User: I have a 72-residue minibinder for a bacterial cupin domain-containing protein.

Target: MWLFVLTKKINFYFRINSETKIMAVLKFDDVAYEKVKEGLQRKIIHTDNLMSVLIDFSNGPWEVPEPPHSHPHEQTSYVAEGEIIFYCEGEPEQHLKAGDMFAVPSNKKHTIKLLTQKVRLIDSFTPIREDFLKEEKAISSRQ

Starting design: QPIDQQEFAKFFDRYIREQYGMTSSEVSMALWKQMLEETAGMSEEEQQQRWDELLEETRAEVLAAYLKEKAQ

Backbone model:
């Protein structure tokens, strides 16, 4: 009687502990920043096909934008703090501030220029940016 | 003496437009192209270092002009 109950609890425990879980909640104070480079750090939460990234820039204003880049992932972005100029291939530049949003279609070249010392963006991607999960991706690739 | 970074950034755009006939986006692409030519075959770290140097050289030119204008 007790052995059967104990066996069920042990199996349930091992099943839960053996599964790697995607983070369901990111509490800001509980998750450390990943430092990407000087003046750029981020926190990431994702499901299988959607990713949100809190990106903090701290080295603005910039005199020039970063060189444009592109990716197959569709992107939307929300300016949570600060001001930027947004550049997207084939479109006039746009001055954006806290509260404003922008969208980047798949493979469109885009970039930003920081207008304030600090800028916070909330970027969303589909599919997920696996390159942002380099350590997690590298572990998976070793398999 | 610290400078107003937002005022300087606006001056930067004006200076580049007046002296070179370029937008900040055009300057960024020109510096990037120059960096790629100078660092062909080098590591990503060496390319990043050269990018930072080119940007700082450009910034230094504009800063000198900015400080001269403020002294007037």
């Amino acid at each position: 009687m007790w052995l059967f109950v104990l066996t069920k609890k042990i199996n349930f425990y091992f099943r839960i502990n053996s599964e790697t879980k995607i983070m369901a909640v990111l509490k800001f104070d509980d998750v450390a920043y990943e430092k990407v480079k000087e003046g750029l750090q981020r926190k990431i939460i994702h499901t299988d096909n959607l990713m949100s990234v809190l990106i903090d820039f701290s080295n603005g204003p910039w005199e020039v934008p970063e060189p444009p880049h592109s990716h197959p992932h569709e992107q939307t972005s929300y300016v949570a703090e600060g001001e930027i100029i947004f550049y997207c291939e084939g479109e006039p530049e746009q001055h954006l501030k806290a509260g404003d949003m922008f969208a980047v279609p798949s493979n469109k070249k885009h970039t930003i220029k920081l207008l304030t010392q600090k800028v916070r963006l909330i970027d969303s991607f589909t599919p997920i940016r696996e390159d942002f999960l380099k350590e997690e991706k590298a572990i998976s690739s070793r398999q | 003496q610290p400078i107003d970074q937002q005022e300087f950034a606006k001056f930067f755009d004006r200076y580049i437009r007046e002296q070179y006939g370029m937008t900040s986006s055009e300057v960024s692409m020109a510096l990037w192209k120059q960096m790629l030519e100078e660092t062909a075959g080098m590591s990503e770290e060496e390319q990043q270092q050269r990018w930072d140097e080119l940007l700082e050289e450009t910034r230094a030119e504009v800063l000198a002009a900015y400080l001269k204008e403020k002294a007037q």

How does the design sit on the target?

Model: The structures and binding effects here are all computed predictions, not measurements. Three binder helices gather around the target loop from P61 to P68. On helix 1, Q5 and A9 rest on target P61, F8 meets target E63, and F12 covers target E63 and V64. Q6 hydrogen-bonds to the backbone of target L115, and D13 forms a salt bridge with target K113.

On helix 2, S24, V27 and S28 surround target V64, while S25, M29 and W32 meet target Y87, P68 and P67, respectively. Helix 3 sets W51 against target P67 and L55 against target V64, and pairs R59 with target E63.

User: Where does the F12Y mutant stand relative to the starting design?

Model: Behind it in predicted binding. F12 lies against target E63 and V64, and with tyrosine the binder has no reliable placement. The added hydroxyl may be awkward to bury there. The starting design remains the current lead.

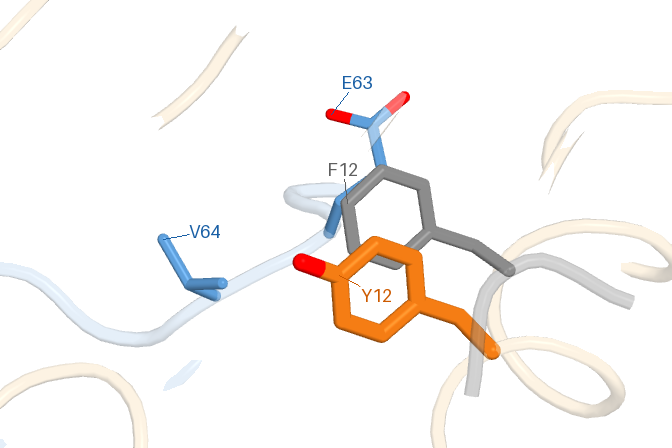
F12Y beside target E63 and V64, with the old side chain gray, the new one orange and target residues blue. Only one of the repeated predictions is pictured each time, with dashes for its possible hydrogen bonds; the text follows the consensus of the predictions, so the two can differ.

User: What's the likely effect of F8M?

Model: Likely a loss in binding. F8 offers target E63 a flat, rigid ring, which flexible methionine may replace poorly. The mutant's position is too uncertain to show new contacts.

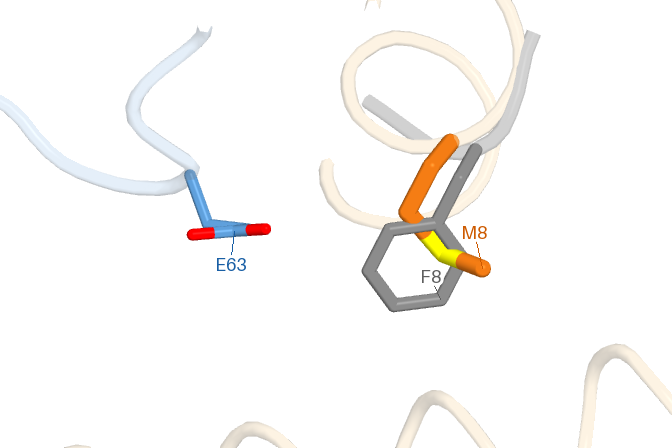
F8M near target E63, with the mutant laid onto the earlier design's pose.

User: If the current lead acquires V27I, which way does binding move?

Model: Downward, most likely. V27 touches target V64, and isoleucine leaves the docking uncertain. Both are branched and hydrophobic, so perhaps there is no room for an extra carbon.

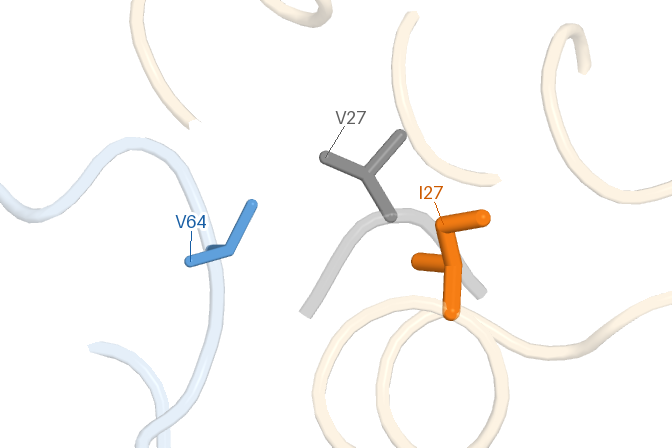
V27I beside target V64.

User: What does F8Q do to affinity?

Model: It is predicted to reduce it. The ring against target E63 becomes a polar amide, and no dependable binding arrangement emerges. Since nonpolar methionine also falls short, the ring's shape may matter.

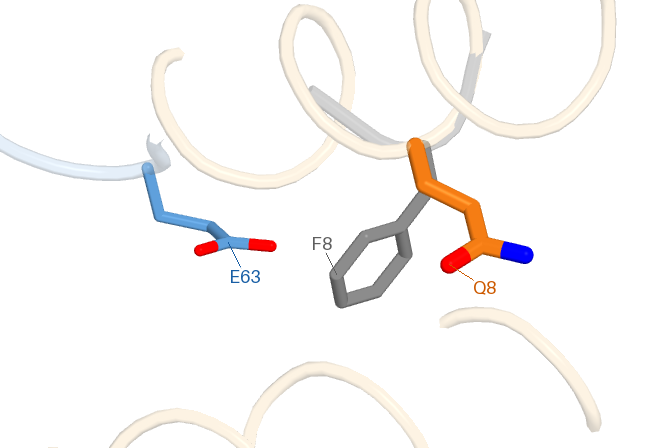
F8Q near target E63, with the mutant overlaid on the earlier design's pose.

User: Assess whether Q5M damages binding.

Model: It does; predicted binding suffers. Q5 rests on target P61. Methionine has similar reach without the amide, but the mutant cannot be placed with confidence, so contacts don't explain the loss.

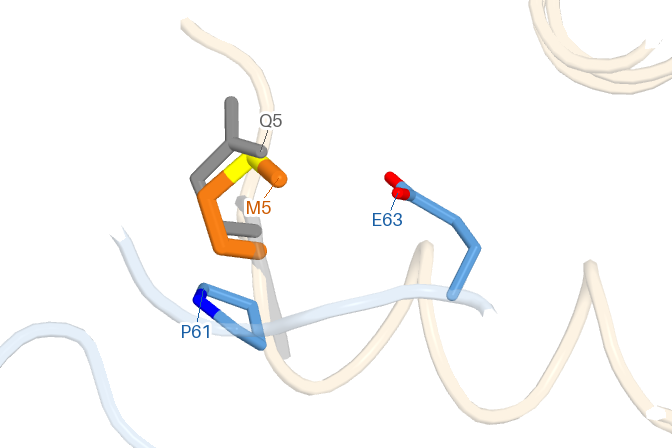
Q5M near target P61 and E63, with the mutant laid onto the earlier design's pose.

User: Where does W51K stand against the current lead?

Model: Behind it, by prediction. W51 lies against target P67, and aromatic faces generally suit proline rings. Lysine replaces that face with a flexible, charged chain, which may be why the docking becomes uncertain.

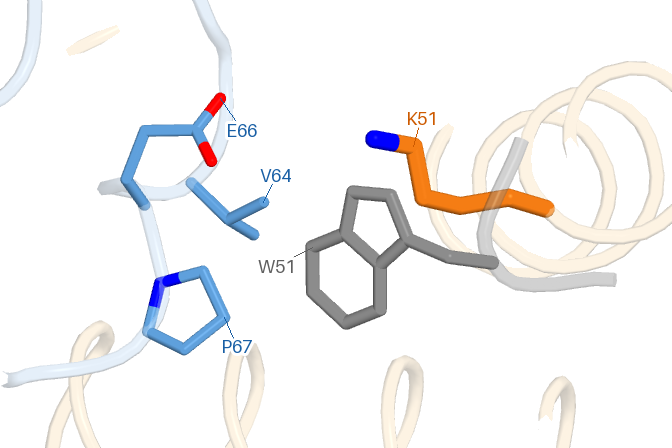
W51K beside target V64, E66 and P67.

User: What should I expect from L55W?

Model: Likely weaker binding. L55 belongs to the hydrophobic cluster around target V64. The much larger tryptophan may crowd it, though there is no trustworthy arrangement to inspect.

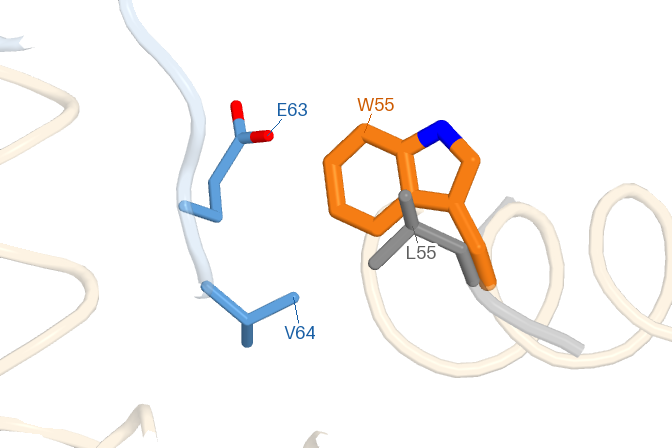
L55W near target E63 and V64, with the mutant overlaid on the earlier design's pose.

User: Which way would binding move with A40P?

Model: Upward, most likely, and by a lot. This binder loop position has no steady target contact as either alanine or proline, although binder Q6 gains a contact with target P61. Proline restricts the backbone and may help hold the helices in place, but the contacts alone don't explain so large a gain. This mutant becomes the current lead.

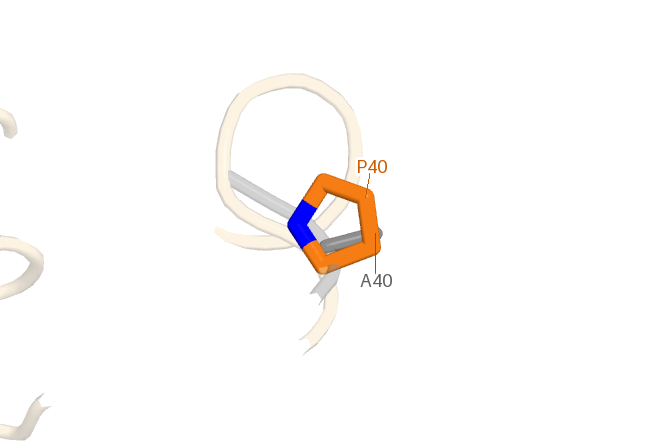
A40P, with the old binder laid onto the new pose and no target residue close enough to draw.

User: What does S25L do to affinity?

Model: It raises predicted affinity greatly. S25 on helix 2 touches only target Y87, whereas leucine also reaches target P65 and P68. Those rings offer a largely nonpolar patch that leucine probably covers better than small, polar serine. Binder W32 also gains contact with target R142. S25L joins A40P in the current lead.

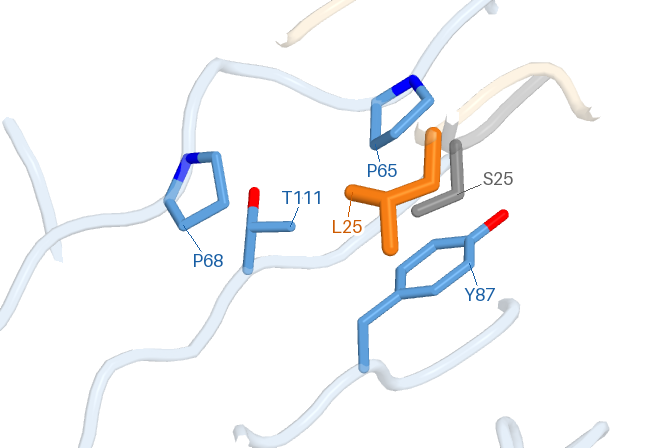
S25L among target P65, P68, Y87 and T111.

User: Does F12S damage binding?

Model: It does; modelled binding suffers badly. Phenylalanine covers target E63 and V64, while serine only grazes E63. The binder shifts, and its Q6, A9 and W51 lose their respective contacts with target L115, P61 and V64. New contacts form, including binder Q6 with target E83, but apparently don't compensate. Together with F12Y, this suggests a need for a ring without a polar tip.

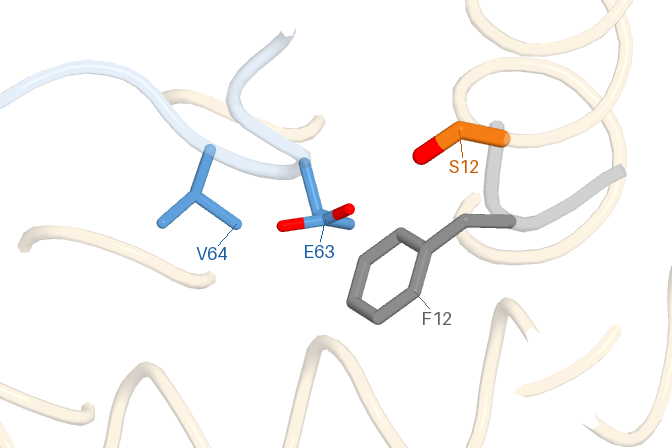
F12S beside target E63 and V64.

User: Where does E45D stand relative to the current lead?

Model: About level in predicted binding. Either acidic side chain at this helix 3 position only brushes target K137, so shortening it probably matters little. The substitution is not kept.

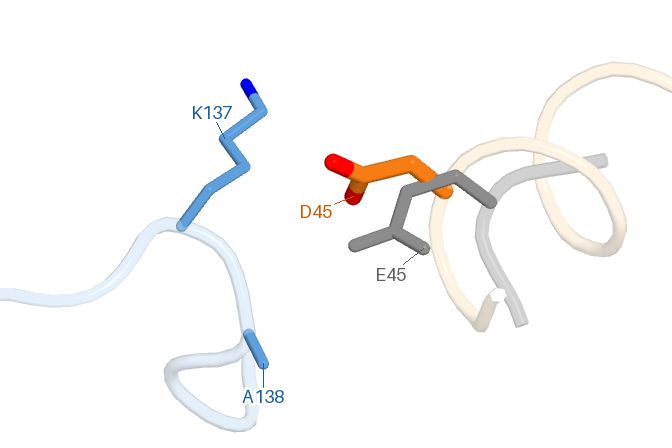
E45D near target K137 and A138.

User: What's the likely effect of L25V?

Model: Likely a loss in binding. Valine keeps target P65 and Y87 and picks up E93, but gives up P68. Binder T23 gains a hydrogen bond to target E93, while binder S28 and W51 lose target V64. Valine seems too short to span the patch, so leucine stays.

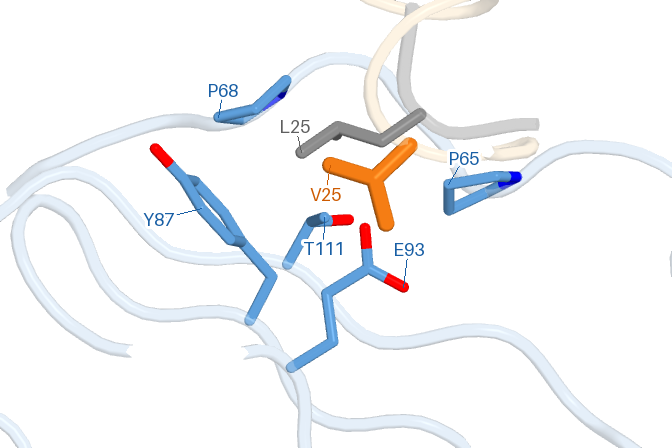
L25V among target P65, P68, Y87, E93 and T111.

User: If the current lead acquires Q5V and S24Q, where does binding go?

Model: Sharply downward, most likely. Binder position 5 still touches target P61. S24 sits against target V64 and hydrogen-bonds to target Y87 and K113, but glutamine retains only K113. Binder D13 also loses its salt bridge, and binder A9 leaves target P61. Glutamine may be too long for this spot, though neither substitution is tested alone. Neither is kept.

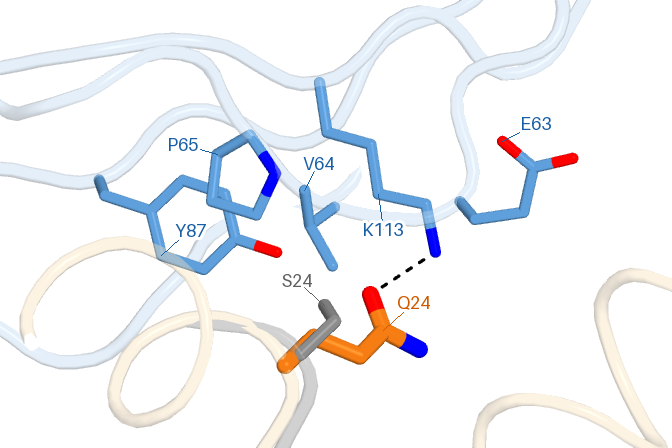
S24Q among target E63, V64, P65, Y87 and K113.

User: What do Q48N and D52Y together do to affinity?

Model: They are predicted to raise it. On helix 3, Q48 hydrogen-bonds to target R142, which the shorter asparagine hardly reaches. D52 has no steady target contact, whereas tyrosine hydrogen-bonds to target K37 and E66. Its reach, and the removal of a negative charge near target E66, could help, but the gain belongs to the pair. Both enter the current lead.

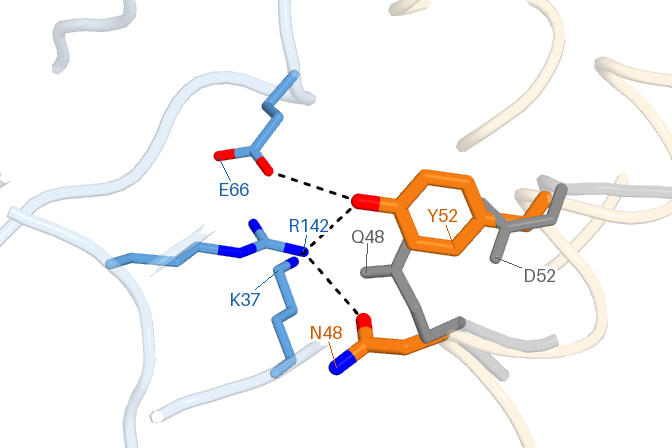
Q48N and D52Y with target K37, E66 and R142.

User: Assess whether N48D damages binding.

Model: It doesn't; predicted binding is stable. Aspartate could in principle pair with target R142, but like asparagine it only skims that residue. N48 stays.

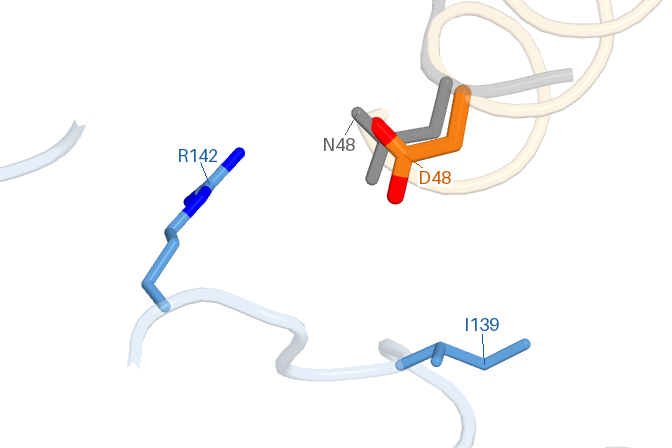
N48D near target I139 and R142.

User: Where does a mutant with F8M and L25Y stand?

Model: Behind the current lead in predicted binding. Methionine loses F8's contact with target E63. Tyrosine keeps leucine's contacts with target P65, P68 and Y87 and adds T111. F8M alone sets the starting design back, making it a plausible cause, but tyrosine's own effect is unresolved. Neither is carried forward.

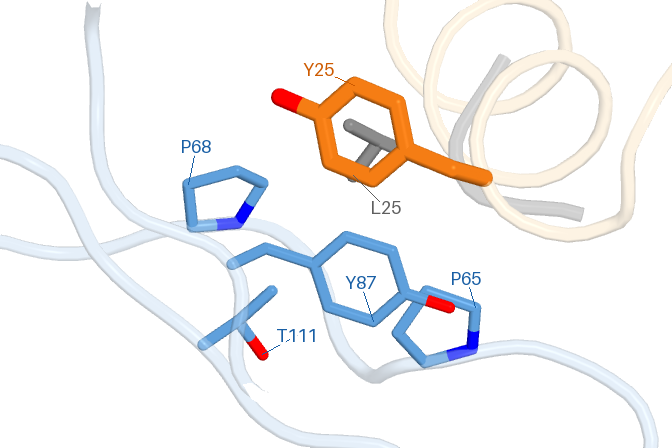
L25Y among target P65, P68, Y87 and T111.

User: What's the likely effect of Q6A with D13N?

Model: Likely no real change. Alanine still touches target P61 but loses the hydrogen bond to target L115. Asparagine trades the salt bridge with target K113 for a hydrogen bond to the backbone of target E63. Binder L25 loses target P68, while binder Q5 gains hydrogen bonds to target P61 and E63, so the changes may cancel. The current lead is unchanged.

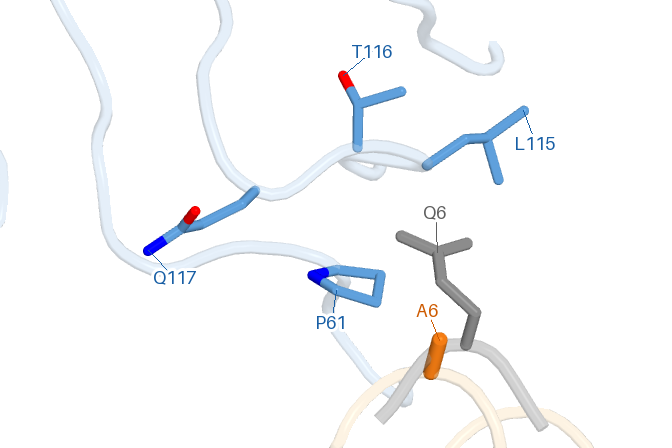
Q6A near target P61, L115, T116 and Q117.

User: Which direction would binding take with F8L?

Model: Downward, most likely. F8 lies against target E63, while leucine makes no lasting target contact. As with methionine and glutamine, the ring's breadth seems to be what is missing. F8 stays.

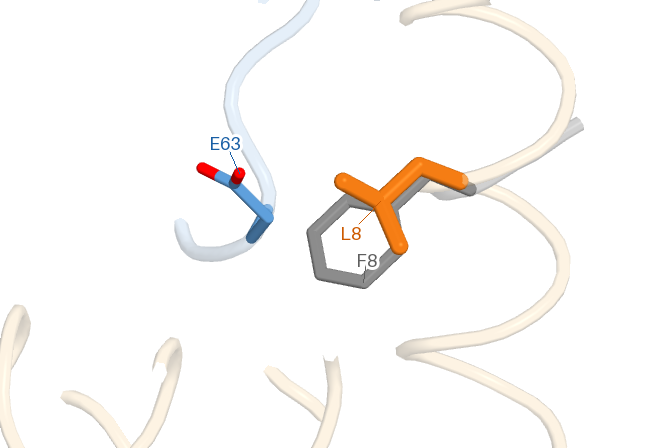
F8L near target E63.

User: Which design comes out best overall?

Model: The one carrying A40P, S25L, Q48N and D52Y. It is predicted to bind far better than the starting design, with a confidently modelled interface.

Final design: QPIDQQEFAKFFDRYIREQYGMTSLEVSMALWKQMLEETPGMSEEEQNQRWYELLEETRAEVLAAYLKEKAQ

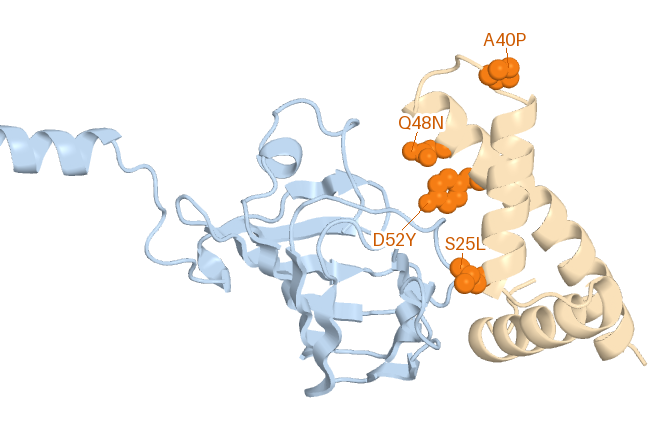
The whole final complex, with the target pale blue, the binder pale orange and side chains that differ from the start as orange spheres.

User: What does this target want from a binder?

Model: The predictions favor a close, largely nonpolar fit around the target's P61 to P68 loop. On the binder, that means phenylalanines at 8 and 12 against target E63, V27 and L55 beside target V64, tryptophan at 51 against target P67, and leucine at 25 spanning target P65, P68 and Y87.

They also favor proline at binder loop position 40, and N48 together with a Y52 that hydrogen-bonds to target K37 and E66. Small, polar S24 looks worth keeping, though that evidence comes from a double mutant. The binder tolerates E45D, N48D and the Q6A and D13N pair.

The predictions argue against removing the binder's rings at 8, 12 or 51, adding a hydroxyl at 12, enlarging 27 or 55, shortening 25, or putting methionine at 5.